An exposed phenylalanine, on a β-sheet bordered by charged side chains, marked the site where a nanobody was modelled against an ACT domain protein from Eubacteriales. All structures and effects described here were predicted by computation, and none was checked in an experiment.

Target sequence: MFIKQLSVFLENKRGRLVEITELIAQAGIDLRAVSLADTSDFGILRVIVDKPDEAEKVLRAAGHTVALTDVIAVGLKDDPGQFSKAIKVLAENNIQVEYMYAFTGNHQGTAYVIMKLDDLDAGIKALNQSGATILTTDDVYNM

Starting nanobody: DVQLQASGGGSVQAGGSLRLSCVASQNVNSFQVMGWYRQVPGSQRERVALILGGATLYAGSVEGRFTISRDNAKNSIYLQMNNLKPEDSAVYYCRAFRSNDYWGQGTQVTVSS

Predicted complex (target, then binder):
Amino acid sequence: MFIKQLSVFLENKRGRLVEITELIAQAGIDLRAVSLADTSDFGILRVIVDKPDEAEKVLRAAGHTVALTDVIAVGLKDDPGQFSKAIKVLAENNIQVEYMYAFTGNHQGTAYVIMKLDDLDAGIKALNQSGATILTTDDVYNM
Amino acid sequence: DVQLQASGGGSVQAGGSLRLSCVASQNVNSFQVMGWYRQVPGSQRERVALILGGATLYAGSVEGRFTISRDNAKNSIYLQMNNLKPEDSAVYYCRAFRSNDYWGQGTQVTVSS
């Protein structure tokens, strides 16, 4: 099942990242993962939280441009080569990884990675058939 | 690896309309941001309209007159430009972003009074 990433448009202004993270914290919303993508004239803050719909409302009320993006959280055993095996499975099934970033925390020797794929349904199917773990929305939101 | 092909420019009198198209070589819903920029000679390229997931953002000078949209089936984004003014004359570029930044070749829009 897909999880919701907050995608927050950042103009080229100092202090925007602090403002966004403080708004989320003040609302009592927990961060699960964070990544910043930069371009020549704007940034996109990518955030996984426990309450994505509430976080979207909070940020929009403060005047931020934000959308929810579907992504998956993939569990990888902390063994050598597990990450490359997952990437290989996706490549063999003609599935492109658009971007990825680390999930906070570690659960029983498993690292979790947020992935945006060009075809999420096919990606889930391919990864499941290879024995990779894909977190449910319940897993992500109720950590 | 990503190709963006912009089209639909042309000459029109003030008050007229044009619809710009940008066809992507990959699925347009895979990009985190898509949009339109414009540039007149001697000026910096300026942001006109962006689509970020389900959200849109417009430059103040075009808000209410321009509409950005996405058609996943045609792998395209569009810019509907209504009530065109001479100051809208520029080369219009489409842009796509996810991990890398991709630009189309541009299409000329000329609005005569």
């Amino acid at each position: 099942m897909f999880i919701k990433q907050l995608s927050v448009f950042l103009e080229n202004k100092r202090g925007r990242l602090v403002e966004i993270t403080e708004l989320i914290a003040q609302a009592g919303i927990d961060l699960r993962a964070v990544s910043l993508a930069d371009t020549s004239d704007f940034g996109i803050l990518r955030v996984i939280v426990d309450k994505p719909d509430e976080a979207e409302k909070v940020l929009r009320a403060a005047g931020h441009t934000v959308a929810l993006t579907d992504v998956i959280a993939v569990g990888l055993k902390d063994d050598p080569g597990q990450f490359s095996k997952a990437i290989k499975v996706l490549a063999e099934n003609n599935i492109q990884v658009e971007y990825m970033y680390a999930f906070t925390g570690n659960h029983q020797g498993t690292a979790y990675v947020i992935m945006k794929l060009d075809d999420l349904d096919a990606g889930i199917k391919a990864l499941n058939q290879s024995g990779a773990t894909i977190l449910t929305t319940d897993d992500v939101y109720n950590m | 690896d990503v190709q963006l092909q912009a089209s639909g420019g042309g000459s029109v009198q003030a008050g007229g309309s044009l619809r710009l198209s940008c066809v992507a070589s990959q699925n347009v819903n895979s990009f985190q941001v898509m949009g339109w920029y414009r540039q007149v000679p001697g000026s910096q390229r300026e942001r006109v309209a962006l689509i970020l997931g389900g959200a849109t953002l417009y430059a103040g000078s075009v808000e209410g007159r321009f509409t950005i949209s996405r058609d996943n089936a045609k792998n395209s984004i569009y810019l509907q430009m209504n009530n065109l003014k001479p100051e809208d004359s520029a080369v219009y570029y489409c842009r796509a972003f996810r991990s890398n930044d991709y630009w189309g070749q541009g299409t000329q829009v000329t609005v005569s009074s």

Residues were numbered sequentially along each chain, not by an antibody scheme. That phenylalanine, target Phe9, lay against the binder's CDR2 residues Leu50, Leu52 and Leu57. Target Asp41, in a loop, was held by binder Tyr37, Arg47 and Arg95, while binder Gln32 and the CDR3 backbone hydrogen-bonded to target Arg46. Each mutant was made from the running best and compared with it.

The first mutant, R98T in CDR3, was predicted to improve binding. Binder Arg98 had formed a salt bridge with target Glu98. Threonine gave that up, but kept the backbone hydrogen bond to target Arg46 and rested against target Glu98 and Tyr99. A compact side chain may have fitted this spot better than a long, flexible one. The mutant became the running best.

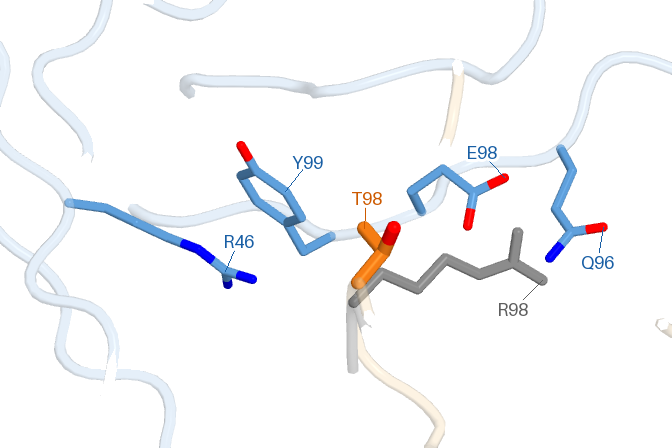
R98T, with the old side chain in gray, the new one in orange, and target Arg46, Glu98 and Tyr99 in blue. Each close-up shows one of several predicted models, with close polar atoms joined by dashes; some don't hold up in repeat predictions, and the text doesn't count them.

Combining G53F, L57M and T98N left computed binding about the same. In CDR2, Phe53 spread over target Ser7 to Phe9, Ile44 and Thr65 to Ala67, where glycine had only grazed Ala67, and Met57 kept the leucine's partners. However, binder Leu52 lost target Ser7 and Ile44, and binder Asn98 lacked the threonine's contact with target Glu98 and Tyr99. Gains and losses may have cancelled, and the running best stayed.

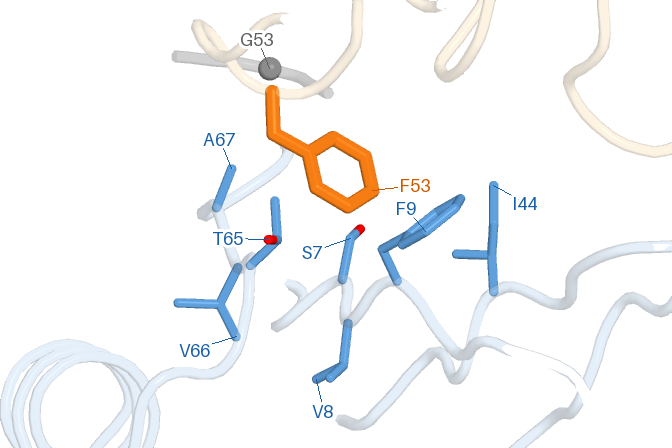
G53F beside target Ser7 to Phe9, Ile44 and Thr65 to Ala67.

The calculation favored the next mutant, Q32D with L52F and A55D. In CDR1, Asp32 replaced glutamine's hydrogen bonds with a salt bridge to target Arg46 and also touched target Ile44. Binder Phe52 kept the leucine's contacts with target Ser7, Phe9 and Ile44 and extended to Val8 and Thr65 to Ala67. Binder Asp55 paired with target Arg60. Both charge pairing and wider coverage of the sheet could have helped, and all three mutations were carried forward.

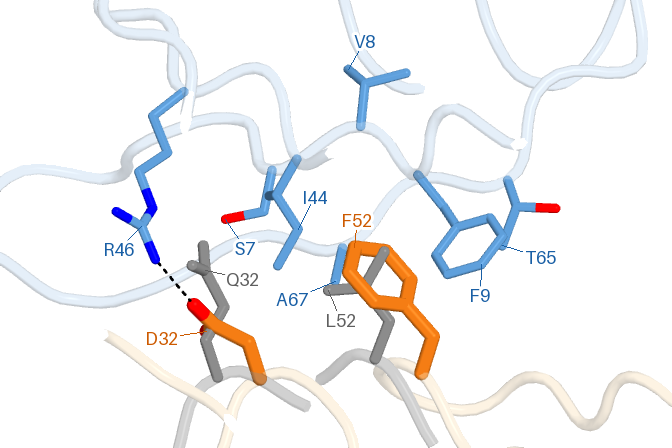
L52F and Q32D with target Ser7, Phe9, Ile44, Arg46 and Thr65.

F52L, T98L and S99I together were expected to reduce affinity greatly. Binder Leu52 reached only target Phe9 and Thr65, and binder Ile99 could not make serine's hydrogen bond to the backbone of target Glu98. The new aliphatic side chains in CDR3 both touched target Tyr99, apparently without making up the loss. The mutant was dropped.

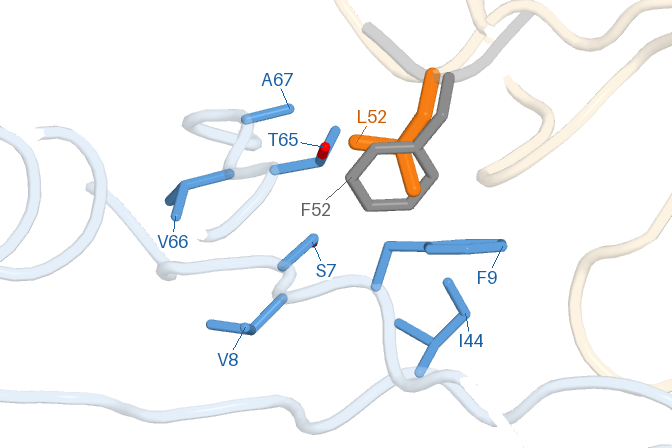
F52L over target Ser7 to Phe9, Ile44 and Thr65 to Ala67.

On its own, F52W was predicted to impair binding severely. Tryptophan still covered target Ser7 to Phe9, Thr65 and Ala67, but lost Ile44 and Val66, and binder Arg47 lost its hydrogen bond to the backbone of target Asp41. The larger ring probably could not settle into the same space without shifting the interface. Binder Phe52 was retained.

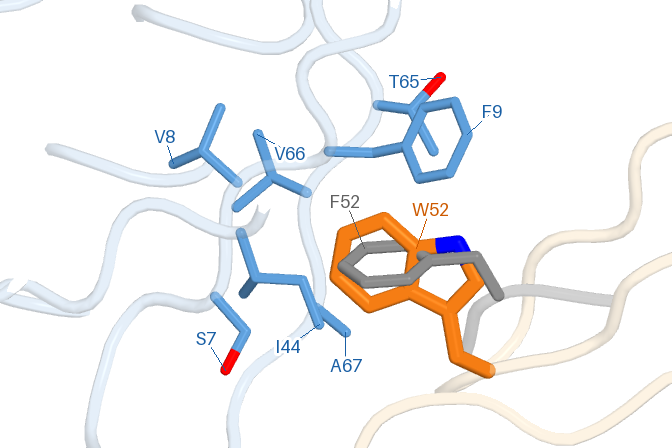
F52W among target Phe9, Ile44, Thr65 and Val66.

Computed binding went down sharply with L50F, R95P and F97L. No reliable placement on the target emerged for this mutant, so its contacts could not be read. Previously, binder Leu50 had touched target Phe9, binder Arg95 had paired with target Asp41, and binder Phe97 had covered target Ala37, Thr39, Phe42 and Ile44. Proline removed a charge and may have distorted the base of CDR3, though its share was not isolated. None was kept.

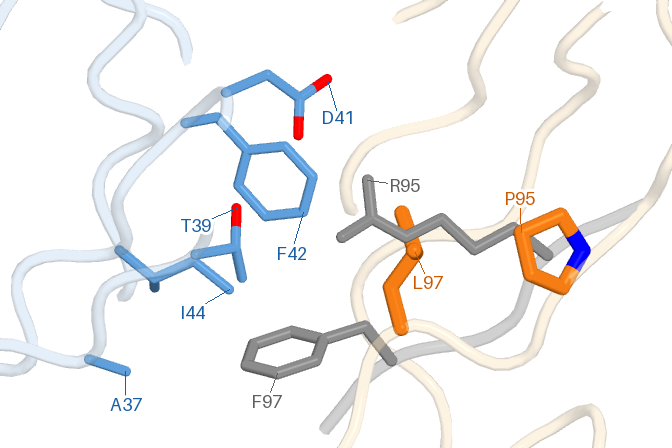
F97L and R95P laid onto the earlier design's pose, with target Ala37, Thr39, Asp41, Phe42 and Ile44.

The single reversion F52L was disfavored by the calculation. Leucine held on to target Phe9, Val66 and Ala67 but let go of Ser7, Val8, Ile44 and Thr65. Together with the tryptophan result, this suggested that phenylalanine had the size and flat shape to span these strands, and it stayed in the running best.

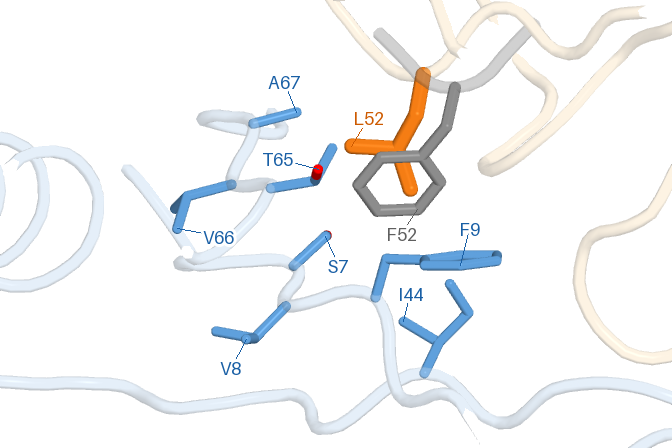
F52L with target Ser7, Val8, Phe9, Ile44 and Thr65 to Ala67.

A mutant carrying D32E, V33W and G53V was expected to reduce affinity by a wide margin. Binder Glu32 preserved the salt bridge to target Arg46, binder Trp33 lay against target Phe42 and Ile44, and binder Val53 hardly reached the surface. Meanwhile binder Phe52 lost target Ser7 and Val8, and binder Arg47 lost its bond to the target Asp41 backbone. Added bulk may have displaced these neighbours. The running best was unchanged.

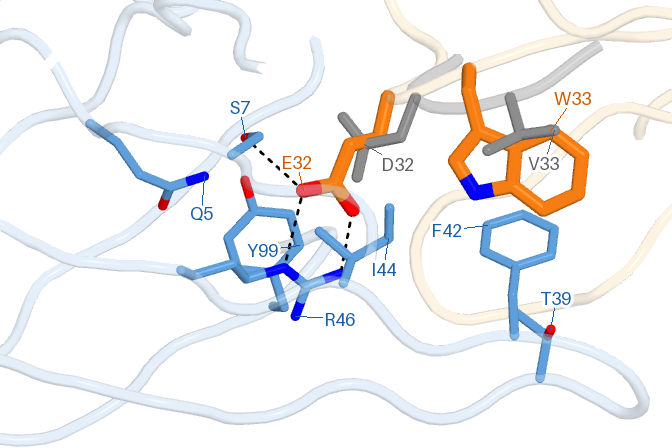
D32E and V33W near target Ser7, Phe42, Ile44, Arg46 and Tyr99.

With L57Y, computed binding went down. Tyrosine touched and hydrogen-bonded to target Thr65, but gave up the leucine's contact with target Phe9. The new polar bond apparently did not repay the lost hydrophobic contact, and the mutation was set aside.

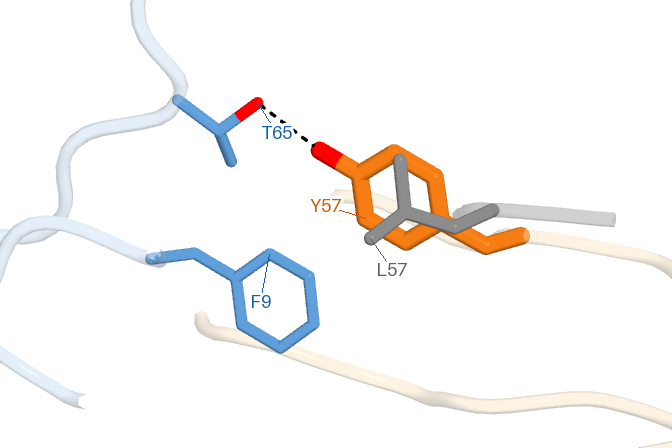
L57Y next to target Phe9 and Thr65.

The combination of F52I, L57N and S99R was strongly disfavored by the calculation. Binder Ile52 met only target Phe9 and Thr65, while binder Asn57 left target Phe9 and merely brushed Glu11. Binder Arg99 lay against target Glu98 without forming a salt bridge or keeping serine's hydrogen bond. Thinner coverage of the sheet was a likely contributor, and nothing was carried forward.

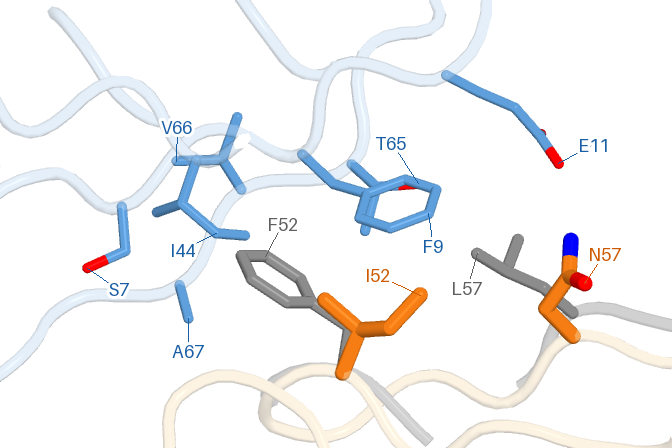
F52I and L57N with target Phe9, Glu11, Ile44 and Thr65.

G53R, L57Q and R95T were predicted to impair binding greatly. Binder Arg53 reached target Ala67, and binder Gln57 kept target Phe9 while hydrogen-bonding to Thr65. Binder Thr95, however, made no lasting contact, where arginine had paired with target Asp41 and leaned on Phe42. Binder Arg47 also lost its bond to that aspartate's backbone. The loosened hold on this loop seemed the likeliest cause, and the mutant was discarded.

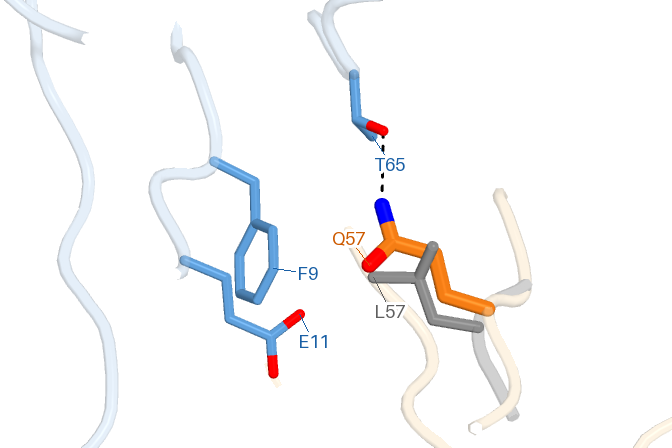
L57Q beside target Phe9, Glu11 and Thr65.

Together, V28I, G53L and L57K were expected to enhance affinity. Binder Lys57 lay along target Phe9 and Thr65 and hydrogen-bonded to the latter, as suits a hydrocarbon stem with a polar tip. Binder Leu53 settled against target Ala67, while binder position 28 still had no stable contact. Binder Thr98 gained a hydrogen bond to target Arg46, although some contacts lapsed, including the salt bridge from binder Asp55 to target Arg60. No single mutation could be credited, and this mutant became the running best.

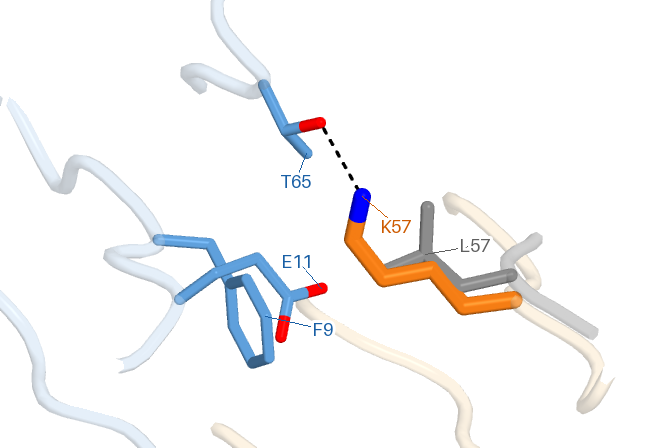
L57K beside target Phe9, Glu11 and Thr65.

Introducing D55R, K57R and F97R sent computed binding steeply down. Binder Arg55 and Arg57 formed salt bridges with target Glu56 and Glu11 respectively, but Arg55 also came close to the like charge of target Arg60. Binder Arg97 touched only target Thr39, abandoning Ala37, Phe42 and Ile44, and binder Thr98 lost its hydrogen bonds to target Arg46. The new ion pairs probably could not offset the repulsion and the lost contacts. The running best stood.

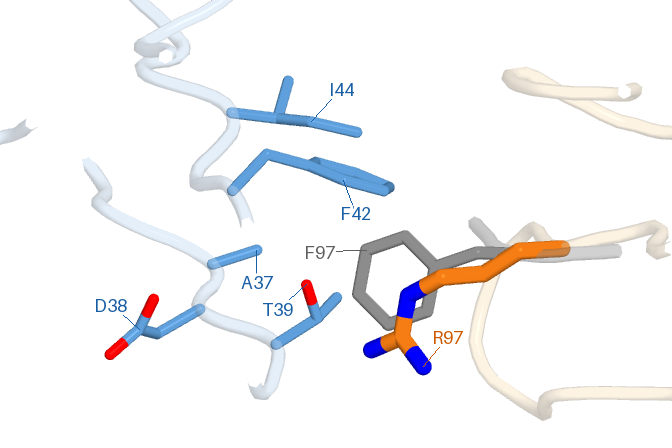
F97R with target Ala37, Thr39, Phe42 and Ile44.

The calculation disfavored D32E combined with F52L and D55V. Binder Glu32 reproduced the aspartate's contacts, but binder Leu52 retained only target Phe9, and binder Val55 scarcely met target Thr65. Binder Leu53 took over contact with target Ser7 and Val8. The outcome was consistent with that of F52L alone, and the mutations were not kept.

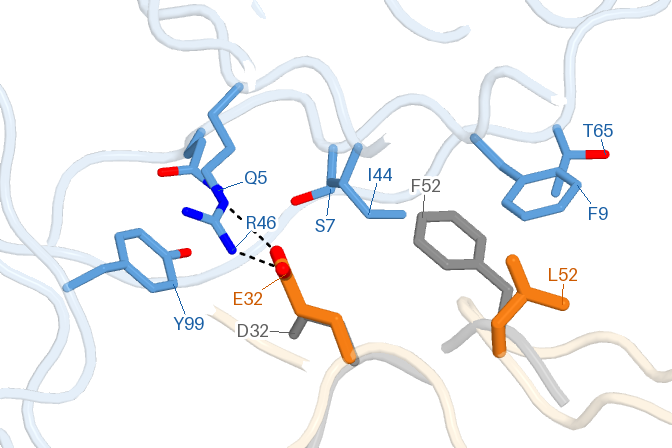
D32E and F52L near target Ser7, Phe9, Ile44, Arg46 and Thr65.

D55L, R95K and F97I were expected to reduce affinity substantially. Binder Leu55 stayed against target Thr65. Binder Lys95 kept the salt bridge to target Asp41 and added a hydrogen bond to Ser40, but lost target Phe42, while binder Ile97 fell short of target Ala37 and Ile44. Preserving charge and hydrophobic character was seemingly insufficient without the original side-chain shapes. This mutant was also dropped.

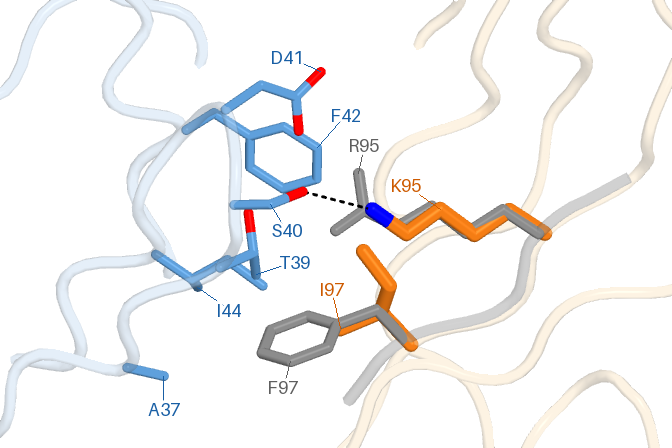
F97I and R95K with target Ala37, Ser40, Asp41, Phe42 and Ile44.

The mutant with L50M, D55G and F97Y was predicted to impair binding. Binder Met50 and Tyr97 kept their predecessors' partners, while binder Gly55 lost target Thr65 and binder Thr98 lost a hydrogen bond to target Arg46. These modest changes did not clearly explain the result. A more flexible CDR2 or a hydroxyl near the hydrophobic patch may have contributed. The running best was retained.

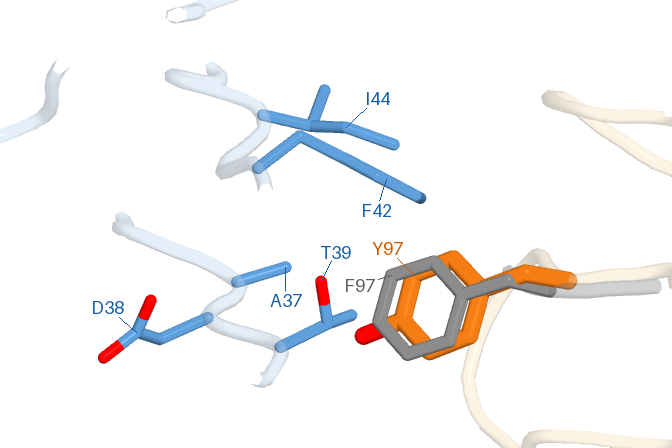
F97Y against target Ala37, Thr39, Phe42 and Ile44.

L53I made no appreciable difference to computed binding. Isoleucine rested on target Ala67 just as leucine had, suggesting that this contact tolerated either branching pattern. Binder Leu53 was kept.

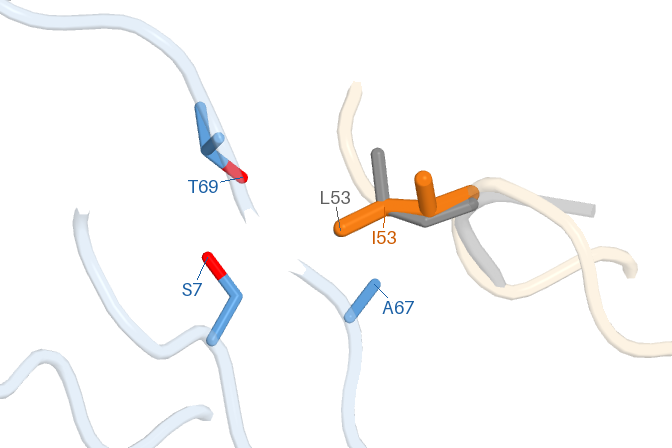
L53I near target Ser7, Ala67 and Thr69.

The best design overall carried V28I, Q32D, L52F, G53L, A55D, L57K and R98T. It was predicted to bind far better than the starting nanobody, and its interface was modelled with confidence.

Final sequence: DVQLQASGGGSVQAGGSLRLSCVASQNINSFDVMGWYRQVPGSQRERVALIFLGDTKYAGSVEGRFTISRDNAKNSIYLQMNNLKPEDSAVYYCRAFTSNDYWGQGTQVTVSS

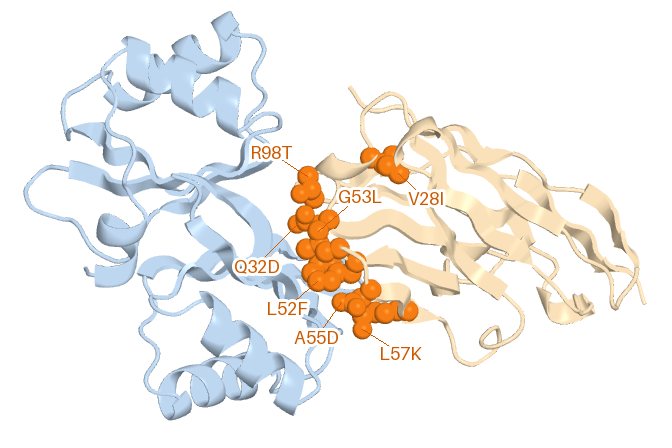
The whole final complex, with the target in pale blue, the binder in pale orange and the side chains that differ from the start as orange spheres.

The predictions favored a binder that covered the target's hydrophobic sheet with well-fitted rings and met the charges around it. The clearest preference was for phenylalanine at binder position 52, across target Phe9 and Ile44, where leucine and tryptophan each fared worse alone. Binder Phe97, over target Phe42 and Ile44, and binder Arg95, holding target Asp41 alongside framework Tyr37 and Arg47, also appeared central. Every mutant that replaced either was disfavored, though always with other mutations present.

Around this core, the favored binder had an aspartate at position 32 facing target Arg46, a compact threonine at 98, and a serine at 99 bonded to the target backbone. Binder position 53 accepted leucine or isoleucine, and lysine at 57 reached target Thr65 without leaving Phe9. The calculations argued against tyrosine at 57 and, less directly, against added bulk around binder positions 32 and 33 or new salt bridges gained at the expense of hydrophobic coverage.